The target was large ribosomal subunit protein uL10 from Psychrobacter arcticus.

Target sequence: MALTLEQKQQVVAEVSEVAANAYSAVAAEYHGIGVAKLTKLREQAREKGVVLKVVKNTLAKRAFEGTKFESMSDRMTGPLLLAFSMEDLGSAARVVFDFSKDNKALETKLVSVGGVVYGPEELERVSKLPTRDEAISILMATMNAPVTKLVQTMNAVPGKLVRTVAAIKDAKEAA

Starting nanobody, numbered sequentially along the chain: QVQLQESGGGLVQAGGSLRLSCAASGNSYDYYIMGWYRQAPGKEREFVAAILYDGITKYADSVKGRFTISRDNAKNTVYLQMNSLKPEDTAVYYCASLIPGYWGQGTQVTVSS

Folding the sequences together gives this model.
């Protein structure tokens, strides 16, 4: 169904508002994804503070003008689903990465982080970034820990280190 | 392979200003939490300031209101603007990444009275 000019302008305004407030975005091709699977993806995204938009590339490119995502516009081809992380850097990548494991019809094409565009090879790395709360906990812990001991611990497996440091901080603050 | 490179240190009179820079190689999101530490002669290395990928900042009490940390993700560079410098700010300043854990080489800041 073709949109009227007014409807197109509304879509552009809506997407631009989302883009202005997002920390990162993932663009993925969605060939052959049925309504039921797309509904499931939208539910998973909602749970993690991720906004999904399926819009024509011409409208998305207009919406990105003046935002940090403008650099994506030249690389956007084919039918794309856009996922925006509204609360931290990695949530959109996590939603898309996890969903793509079981749904090969969803293929990541671009990842935009901090105004820089990356290829699909970066999706997994971005999906593993700490959440906002985890990152703040690490930062607070580093302010109080001896630097030498903390650096030695930080060279270990990042996921384990992040959770361990956060747990120590929480215990200190509860005391 | 050089990961973190500081610049901008030097000699300055008390009350003066300096801006330190730390260029990081690779993707900016790989350096999730970036910060500055300093080590004065005969003292332990101590925290100065840190910044997250989204601009959240934290400062040591001794530098609050005088120092400002910022980052430019497009250049993968972290800055420390140091104003109202005092002789006790004299130290080697190190850029650091907390995850993954890396240190820069350090840059000397000397504040004369």

All structures and outcomes here were computed predictions, and none was checked by experiment.

## Step 1: Positions 29, 32 and 50

With Tyr29Val + Tyr32Phe + Ala50Val, recognition of the target was predicted to deteriorate, so the starting design remained the running best. The binder's Tyr29 had lain against target Val113, Tyr118, Arg125, Val126 and Leu129 and hydrogen-bonded to Glu122. Its Tyr32 had bonded to the backbone of target Pro130, and its Ala50 had touched target Leu139. The variant could not be placed reliably, so the loss of a ring and of the tyrosine hydroxyls was only a plausible cause.

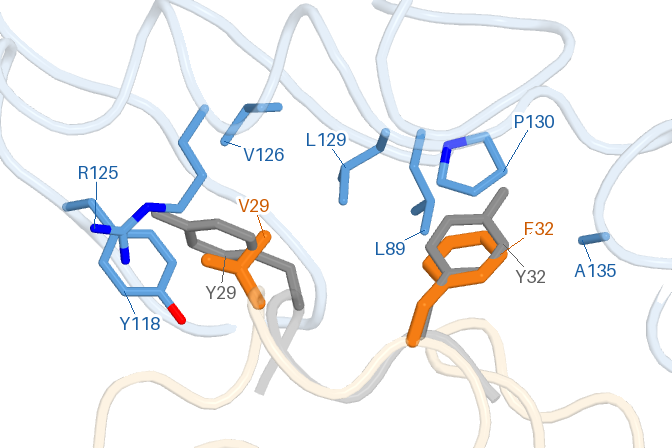
Tyr29Val + Tyr32Phe near target Tyr118, Arg125 and Pro130, with old side chains gray, new ones orange and target residues blue. Each close-up shows one of several predicted models, with close polar atoms joined by dashes; the discussion ignores those that don't recur across predictions.

## Step 2: Positions 29, 53 and 59

The Tyr29Glu + Tyr53Met + Tyr59Asp variant, modelled with the target, seemed a weaker binder and was dropped. Binder Tyr53 had rested on target Asp88 and Leu89, while binder Tyr59 had only grazed target Met143. No dependable complex emerged. Glutamate may have suited Tyr29's largely nonpolar surroundings poorly, but the swaps could not be separated.

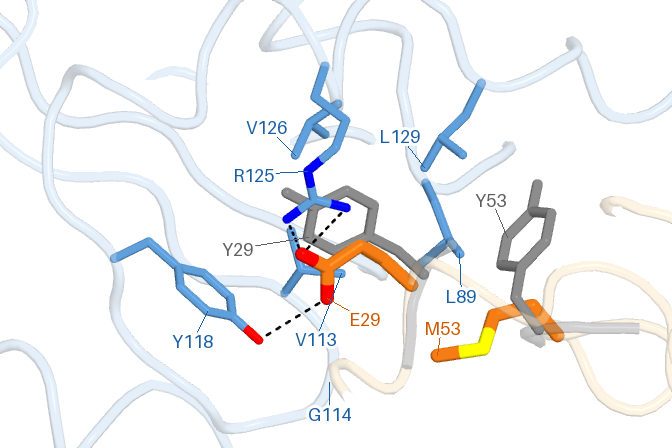
Tyr29Glu + Tyr53Met with target Leu89, Val113, Tyr118 and Leu129.

## Step 3: Positions 52, 53 and 97

Applied to the running best, Leu52Met + Tyr53Phe + Ser97Asn was predicted to be binding-neutral and was not kept. Met52 extended leucine's contact with target Ala135 to Ile136 and Leu139. Phe53 held target Leu89 and traded Asp88 for Tyr23, while Asn97 found no lasting partner. Binder Ser28 also gained hydrogen bonds to target Tyr118, yet the added contacts brought no net benefit.

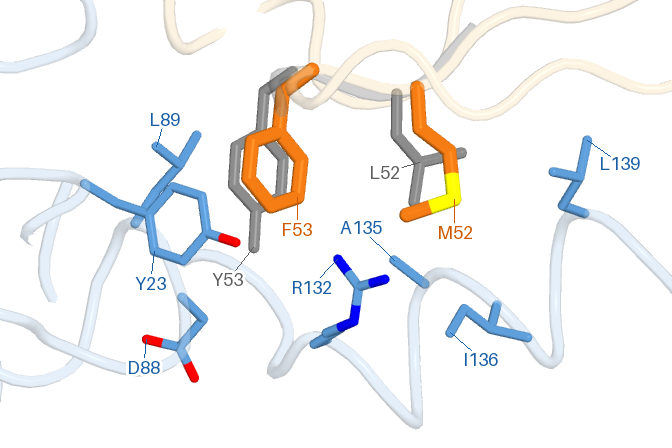
Leu52Met + Tyr53Phe with target Tyr23, Leu89, Ala135, Ile136 and Leu139.

## Step 4: Position 28

Per the model, binding after Ser28Gly moved neither up nor down, and serine stayed. Serine had brushed target Tyr118, whereas glycine made a backbone hydrogen bond to it, and binder Tyr29 gained a bond to target Arg125. The serine side chain apparently contributed little at this stage.

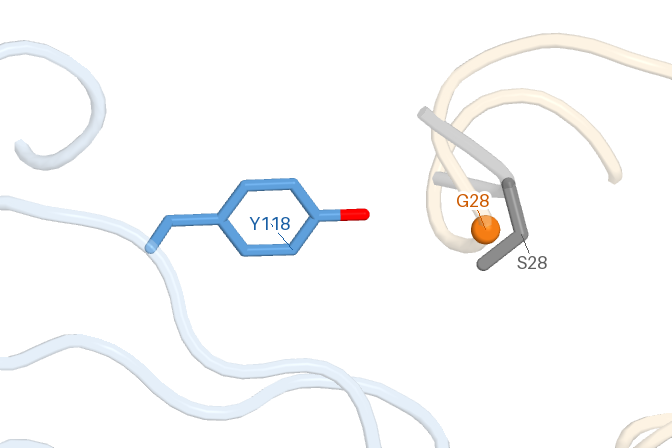
Ser28Gly beside target Tyr118.

## Step 5: Position 54

Asp54Asn made the nanobody bind no differently in the prediction and was set aside. This CDR2 residue kept its contact with target Tyr23 but lost its salt bridge to Arg132. The charge therefore seemed dispensable, perhaps because a salt bridge often barely repays the cost of removing water from its partners.

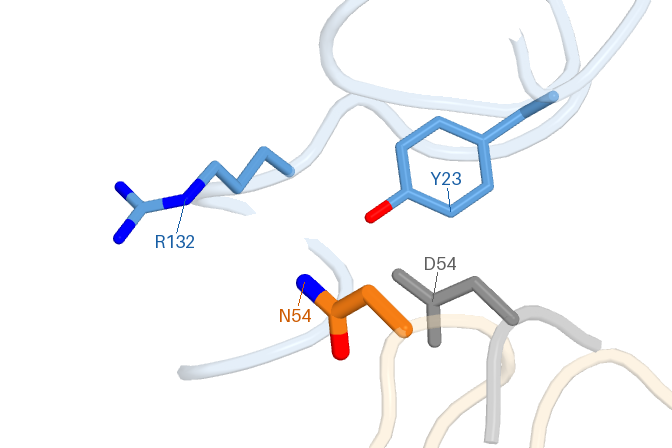
Asp54Asn with target Tyr23 and Arg132.

## Step 6: Position 101

Once Gly101Trp was made, predicted recognition of the target improved, and the variant became the running best. Glycine in CDR3 had scarcely reached target Met154, but tryptophan settled against Thr142, Val147, Val151 and Met154. Its broad ring probably buried nonpolar surface that glycine, with no side chain, had left uncovered. Elsewhere, binder Ser28 gained hydrogen bonds to the target's Tyr118 and Val113 backbone.

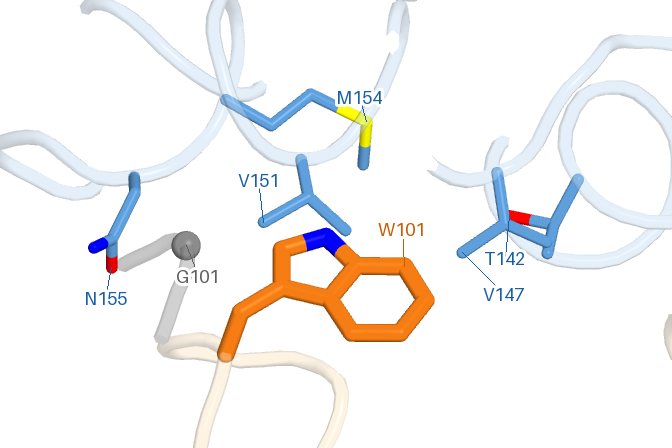
Gly101Trp with target Thr142, Val147, Val151 and Met154.

## Step 7: Position 52

The modelled Leu52Asn variant appeared a far weaker binder than the running best and was discarded. Leucine had made only glancing contact with target Ala135, Ile136 and Leu139, yet without it the nanobody had no convincing placement. A polar amide may have been unwelcome beside this hydrophobic helix face, although such light contacts did not explain the size of the loss.

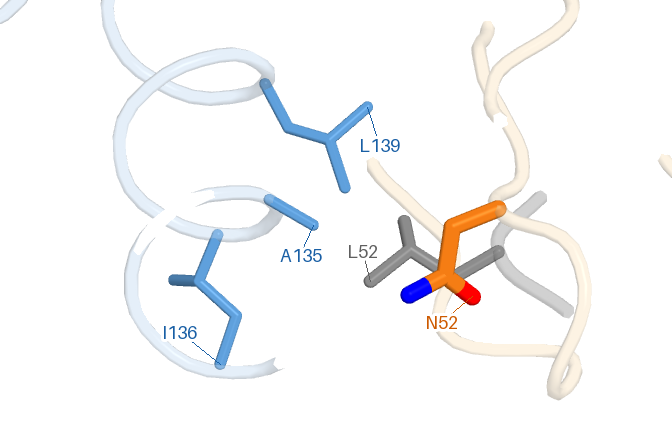
Leu52Asn with target Ala135, Ile136 and Leu139.

## Step 8: Position 54

On the running best, Asp54Gln was computed to be binding-neutral, so aspartate remained. Glutamine still touched target Tyr23 and replaced the Arg132 salt bridge with a hydrogen bond to the Glu87 backbone. Binder Tyr53 lost its own bond to that backbone, and binder Ser28 and Tyr32 also lost hydrogen bonding. As with asparagine, a neutral amide was tolerated.

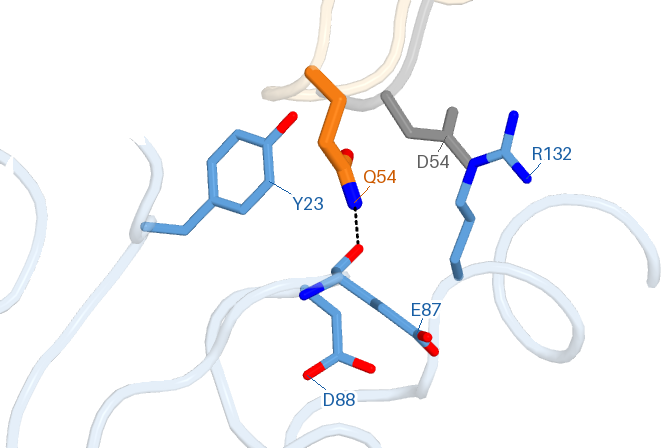
Asp54Gln with target Tyr23, Glu87 and Arg132.

## Step 9: Position 53

According to the model, binding after Tyr53Arg moved downward, and the swap was rejected. Tyrosine had lain against target Tyr23 and Asp88 and bonded to the Glu87 backbone, whereas arginine met only Leu89. Binder Ser28 and Tyr32 lost hydrogen bonds too. Despite the acidic residues in this target loop, no salt bridge formed, suggesting that the ring's fit mattered more than opposite charge.

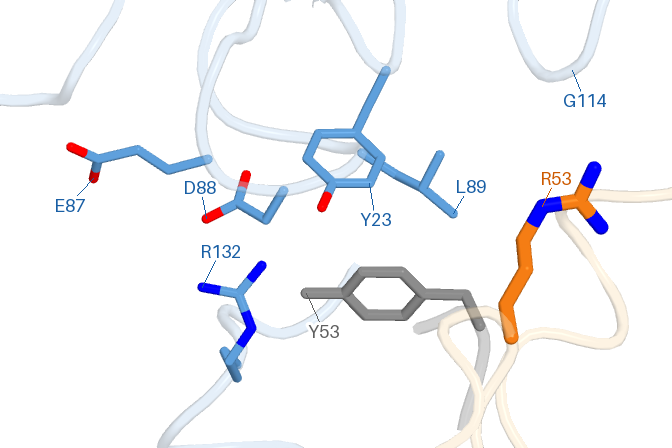
Tyr53Arg with target Tyr23, Glu87, Asp88 and Leu89.

## Step 10: Positions 56, 98 and 101

Ile56Ser + Leu98Val + Trp101Tyr made the nanobody bind worse in the model and was not carried forward. Ser56 gained a hydrogen bond to target Arg132, and Val98 firmed up a faint contact with target Thr142. Tyr101 kept target Thr142 and Met154 but exchanged Val147 and Val151 for Leu150. The smaller ring may have covered this patch less well, though no variant isolated that swap.

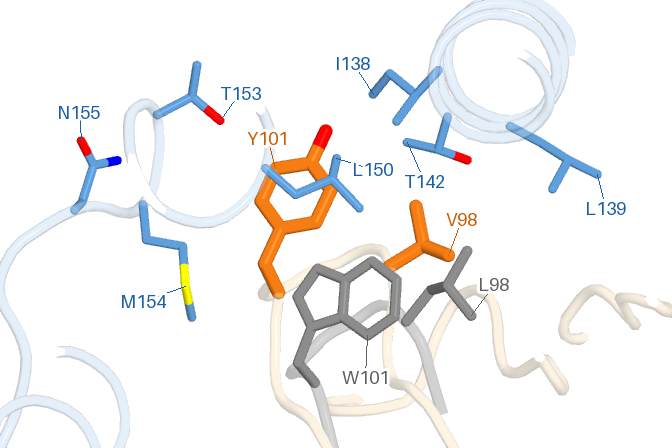
Leu98Val + Trp101Tyr with target Thr142, Leu150 and Met154.

## Step 11: Positions 52, 53 and 100

With Leu52Tyr + Tyr53Phe + Pro100Leu, recognition was expected to deteriorate, and the running best stood. Tyr52 leaned on target Ala135, and position 100 traded a faint contact with target Asn155 for another with Arg125. Phe53, lacking the hydroxyl, lost the bond to target Glu87 and moved from Tyr23 and Asp88 to Leu89. Phenylalanine had been tolerated in step 3, so it could not simply be blamed here.

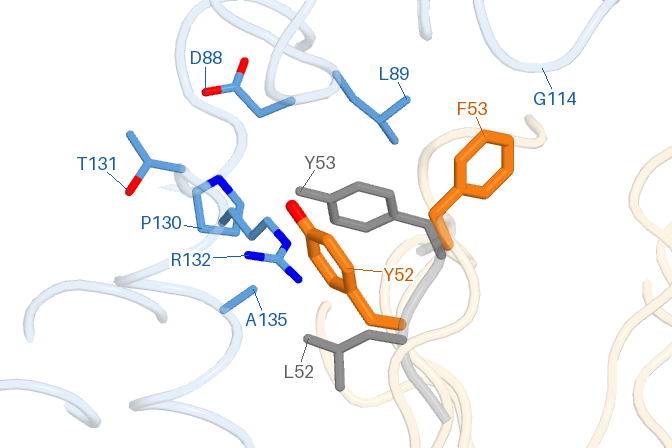
Leu52Tyr + Tyr53Phe with target Asp88, Leu89 and Ala135.

## Step 12: Positions 28, 33 and 56

The Ser28Val + Ile33Leu + Ile56Leu variant, modelled in the complex, seemed a stronger binder and became the running best. Val28 replaced serine's side-chain hydrogen bonds with packing against target Val113 and Tyr118, keeping the backbone bond to Tyr118. Position 33 moved from target Ala135 to Leu139, and Leu56 sat more fully on target Ile136, although binder Trp101 let go of target Val147. A closer hydrophobic fit was the likely reason, with the credit belonging to the set.

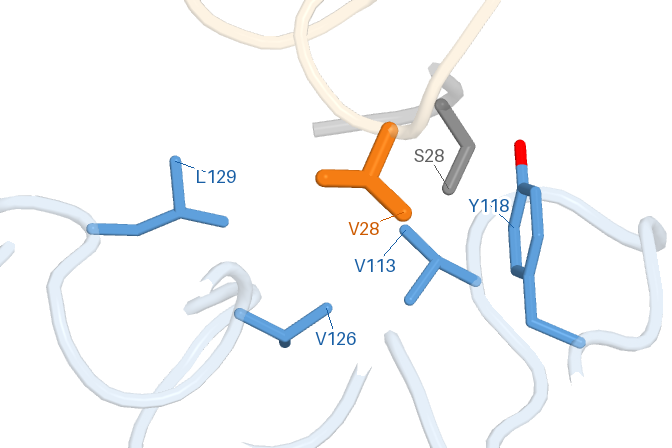
Ser28Val with target Val113 and Tyr118, the old binder laid onto the new pose.

## Step 13: Positions 52, 53 and 99

Applied to the running best, Leu52Asp + Tyr53Gln + Ile99Leu strongly disfavored predicted binding and was dropped. Binder Ile99 had rested on target Pro130, Ala135 and Ile138, and binder Tyr53 on target Tyr23, Asp88 and Leu89. The new complex was too uncertain to interpret. A charge at position 52 plausibly repeated the problem seen with asparagine, and losing the ring at 53 may have compounded it.

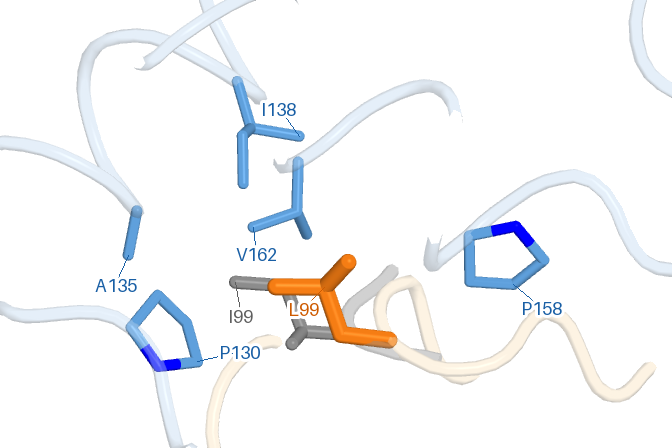
Ile99Leu with target Pro130, Ala135 and Ile138.

## Step 14: Position 58

Per the model, binding after Lys58Arg stayed about level, and lysine was retained. Both side chains lay against target Leu139 and Met143, presumably using their hydrocarbon stems, which would make the charged tips interchangeable. Binder Val28 lost its packing with target Tyr118, and binder Trp103 with target Val151, at no evident cost.

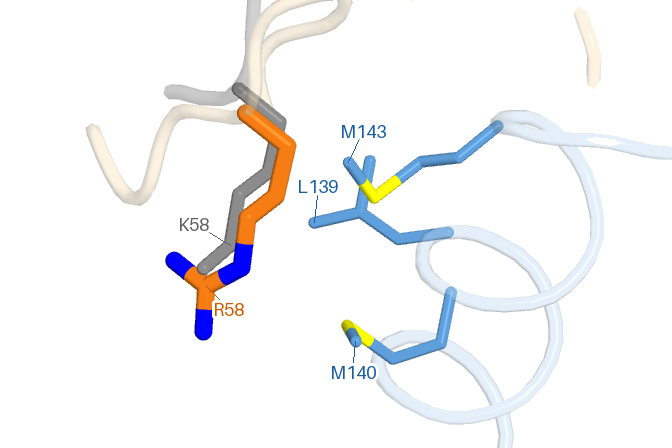
Lys58Arg with target Leu139, Met140 and Met143.

## Step 15: Positions 32, 52 and 100

Tyr32His + Leu52Asn + Pro100Ile made the nanobody bind far worse in the prediction and was discarded. The binder shifted on the target. His32 touched target Leu89 and Pro130 but lacked tyrosine's contacts with Leu129 and Ala135 and its bond to the Pro130 backbone. Ile100 lost proline's contact with target Pro158, and binder Tyr53 released target Glu87 and Asp88. Asn52, which only skimmed the target, was the leading suspect because it had been damaging alone.

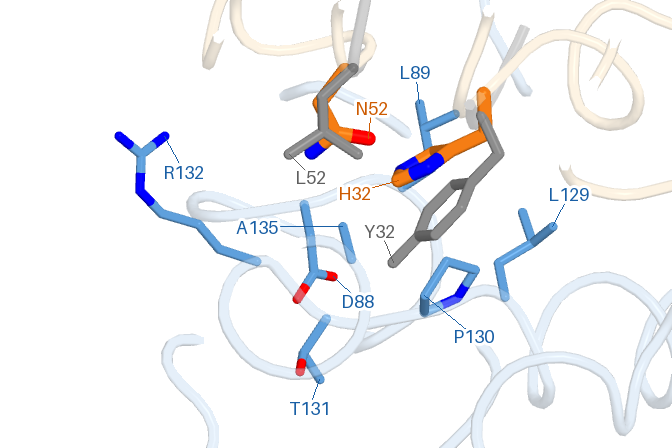
Tyr32His + Leu52Asn with target Leu89, Pro130, Arg132 and Ala135.

## Step 16: Positions 32, 58 and 100

When Tyr32His + Lys58Arg + Pro100Asp was made, predicted recognition improved greatly, giving a new running best. This time His32 kept target Leu89, Leu129 and Pro130, including the backbone hydrogen bond. Arg58 stayed on target Leu139 and Met143, and Asp100 had no stable partner.

CDR1 also rearranged. The backbone bond to target Tyr118 passed from binder Val28 to Gly26, binder Val28 reached target Arg125, and binder Tyr31 reached target Val113. Meanwhile, Leu98 and Ile99 in CDR3 lost some packing. These contacts did not clearly explain so large a gain, and Lys58Arg alone had been neutral.

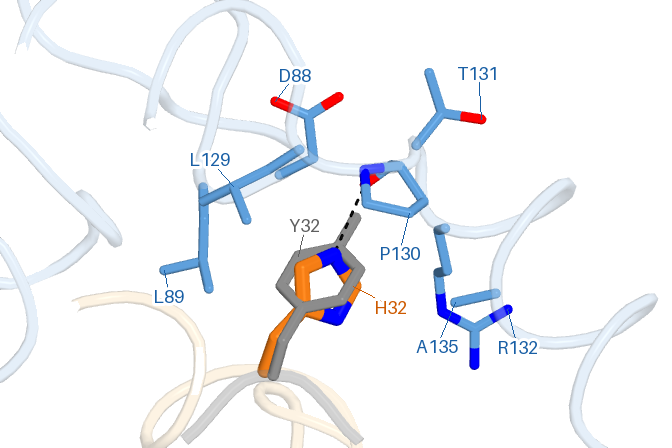
Tyr32His with target Leu89, Leu129 and Pro130.

## Step 17: Positions 54, 58 and 99

The Asp54Glu + Arg58Lys + Ile99Leu variant was modelled as a much weaker binder and was not kept. Glu54 left target Arg132 for Asp88 and the Leu89 backbone, while still touching Tyr23. Lys58 lost target Met143, and Leu99 retained target Pro130. The nanobody changed position, losing its Gly26 bond to target Tyr118 and its Val28 contacts with target Arg125 and Val126. The longer acid may have contributed, although the similarly sized glutamine had been tolerated earlier.

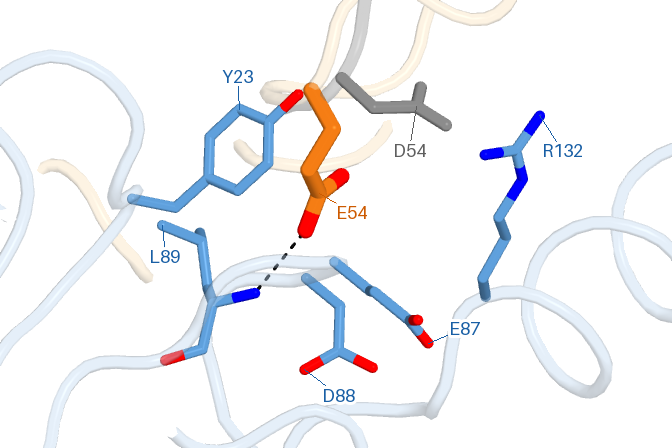
Asp54Glu with target Tyr23, Asp88, Leu89 and Arg132.

## Step 18: Positions 31, 54 and 56

Introduced into the running best, Tyr31Ser + Asp54Glu + Leu56Arg was predicted to disfavor binding sharply and was rejected. Ser31 lost tyrosine's contacts with target Val113 and Gly114, and Glu54 again lacked the salt bridge. Arg56 still touched target Ile136 but brought a positive charge close to Arg132, and the binder moved. Repulsion and lost aromatic packing were both plausible causes, and glutamate was never tested alone.

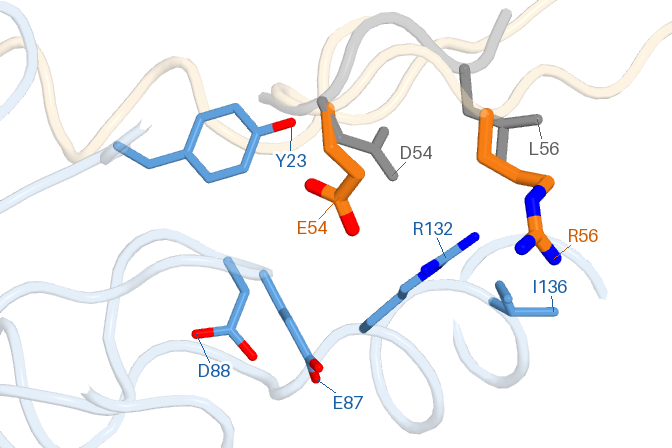
Asp54Glu + Leu56Arg with target Tyr23, Arg132 and Ile136.

## The overall best design

The best design came from step 16 and was predicted to bind far better than the start, with a confidently modelled interface. It carried Ser28Val + Tyr32His + Ile33Leu + Ile56Leu + Lys58Arg + Pro100Asp + Gly101Trp.

Final sequence: QVQLQESGGGLVQAGGSLRLSCAASGNVYDYHLMGWYRQAPGKEREFVAAILYDGLTRYADSVKGRFTISRDNAKNTVYLQMNSLKPEDTAVYYCASLIDWYWGQGTQVTVSS

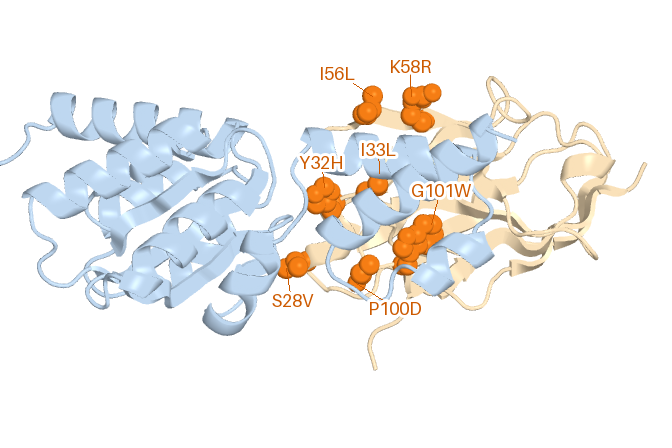
The whole final complex, with the target pale blue, the binder pale orange and the side chains that differ from the start as orange spheres.

## What this target wanted

The predictions favored hydrophobic coverage of the target's helical surface. Binder Leu33, Phe47, Ala50 and Arg58 gathered around target Leu139, binder Leu56 covered target Ile136, and framework Tyr37 and Arg45 met target Val147. Tryptophan at binder position 101, finally resting on target Thr142, was the only swap to improve predicted binding by itself.

In CDR1, the favored design had a small nonpolar residue at 28 against target Tyr118, Arg125 and Val126, tyrosines at 29 and 31, and a ring at 32 able to hydrogen-bond to the target's Pro130 backbone. In CDR2, the predictions preferred tyrosine at 53 beside the target's Glu87 to Leu89 loop, and accepted aspartate or a neutral amide at 54 and either lysine or arginine at 58. The binder's His32 and Asp100 were supported only as part of a combination.

Above all, the predictions favored keeping binder position 52 leucine-like and avoiding small polar or acidic residues there. They also argued against arginine at 53. Less certainly, since these swaps came in groups, they disfavored glutamate at 54, serine or arginine at 56, leucine at 99, a smaller ring at 101, and removal of the tyrosines at 29 and 31.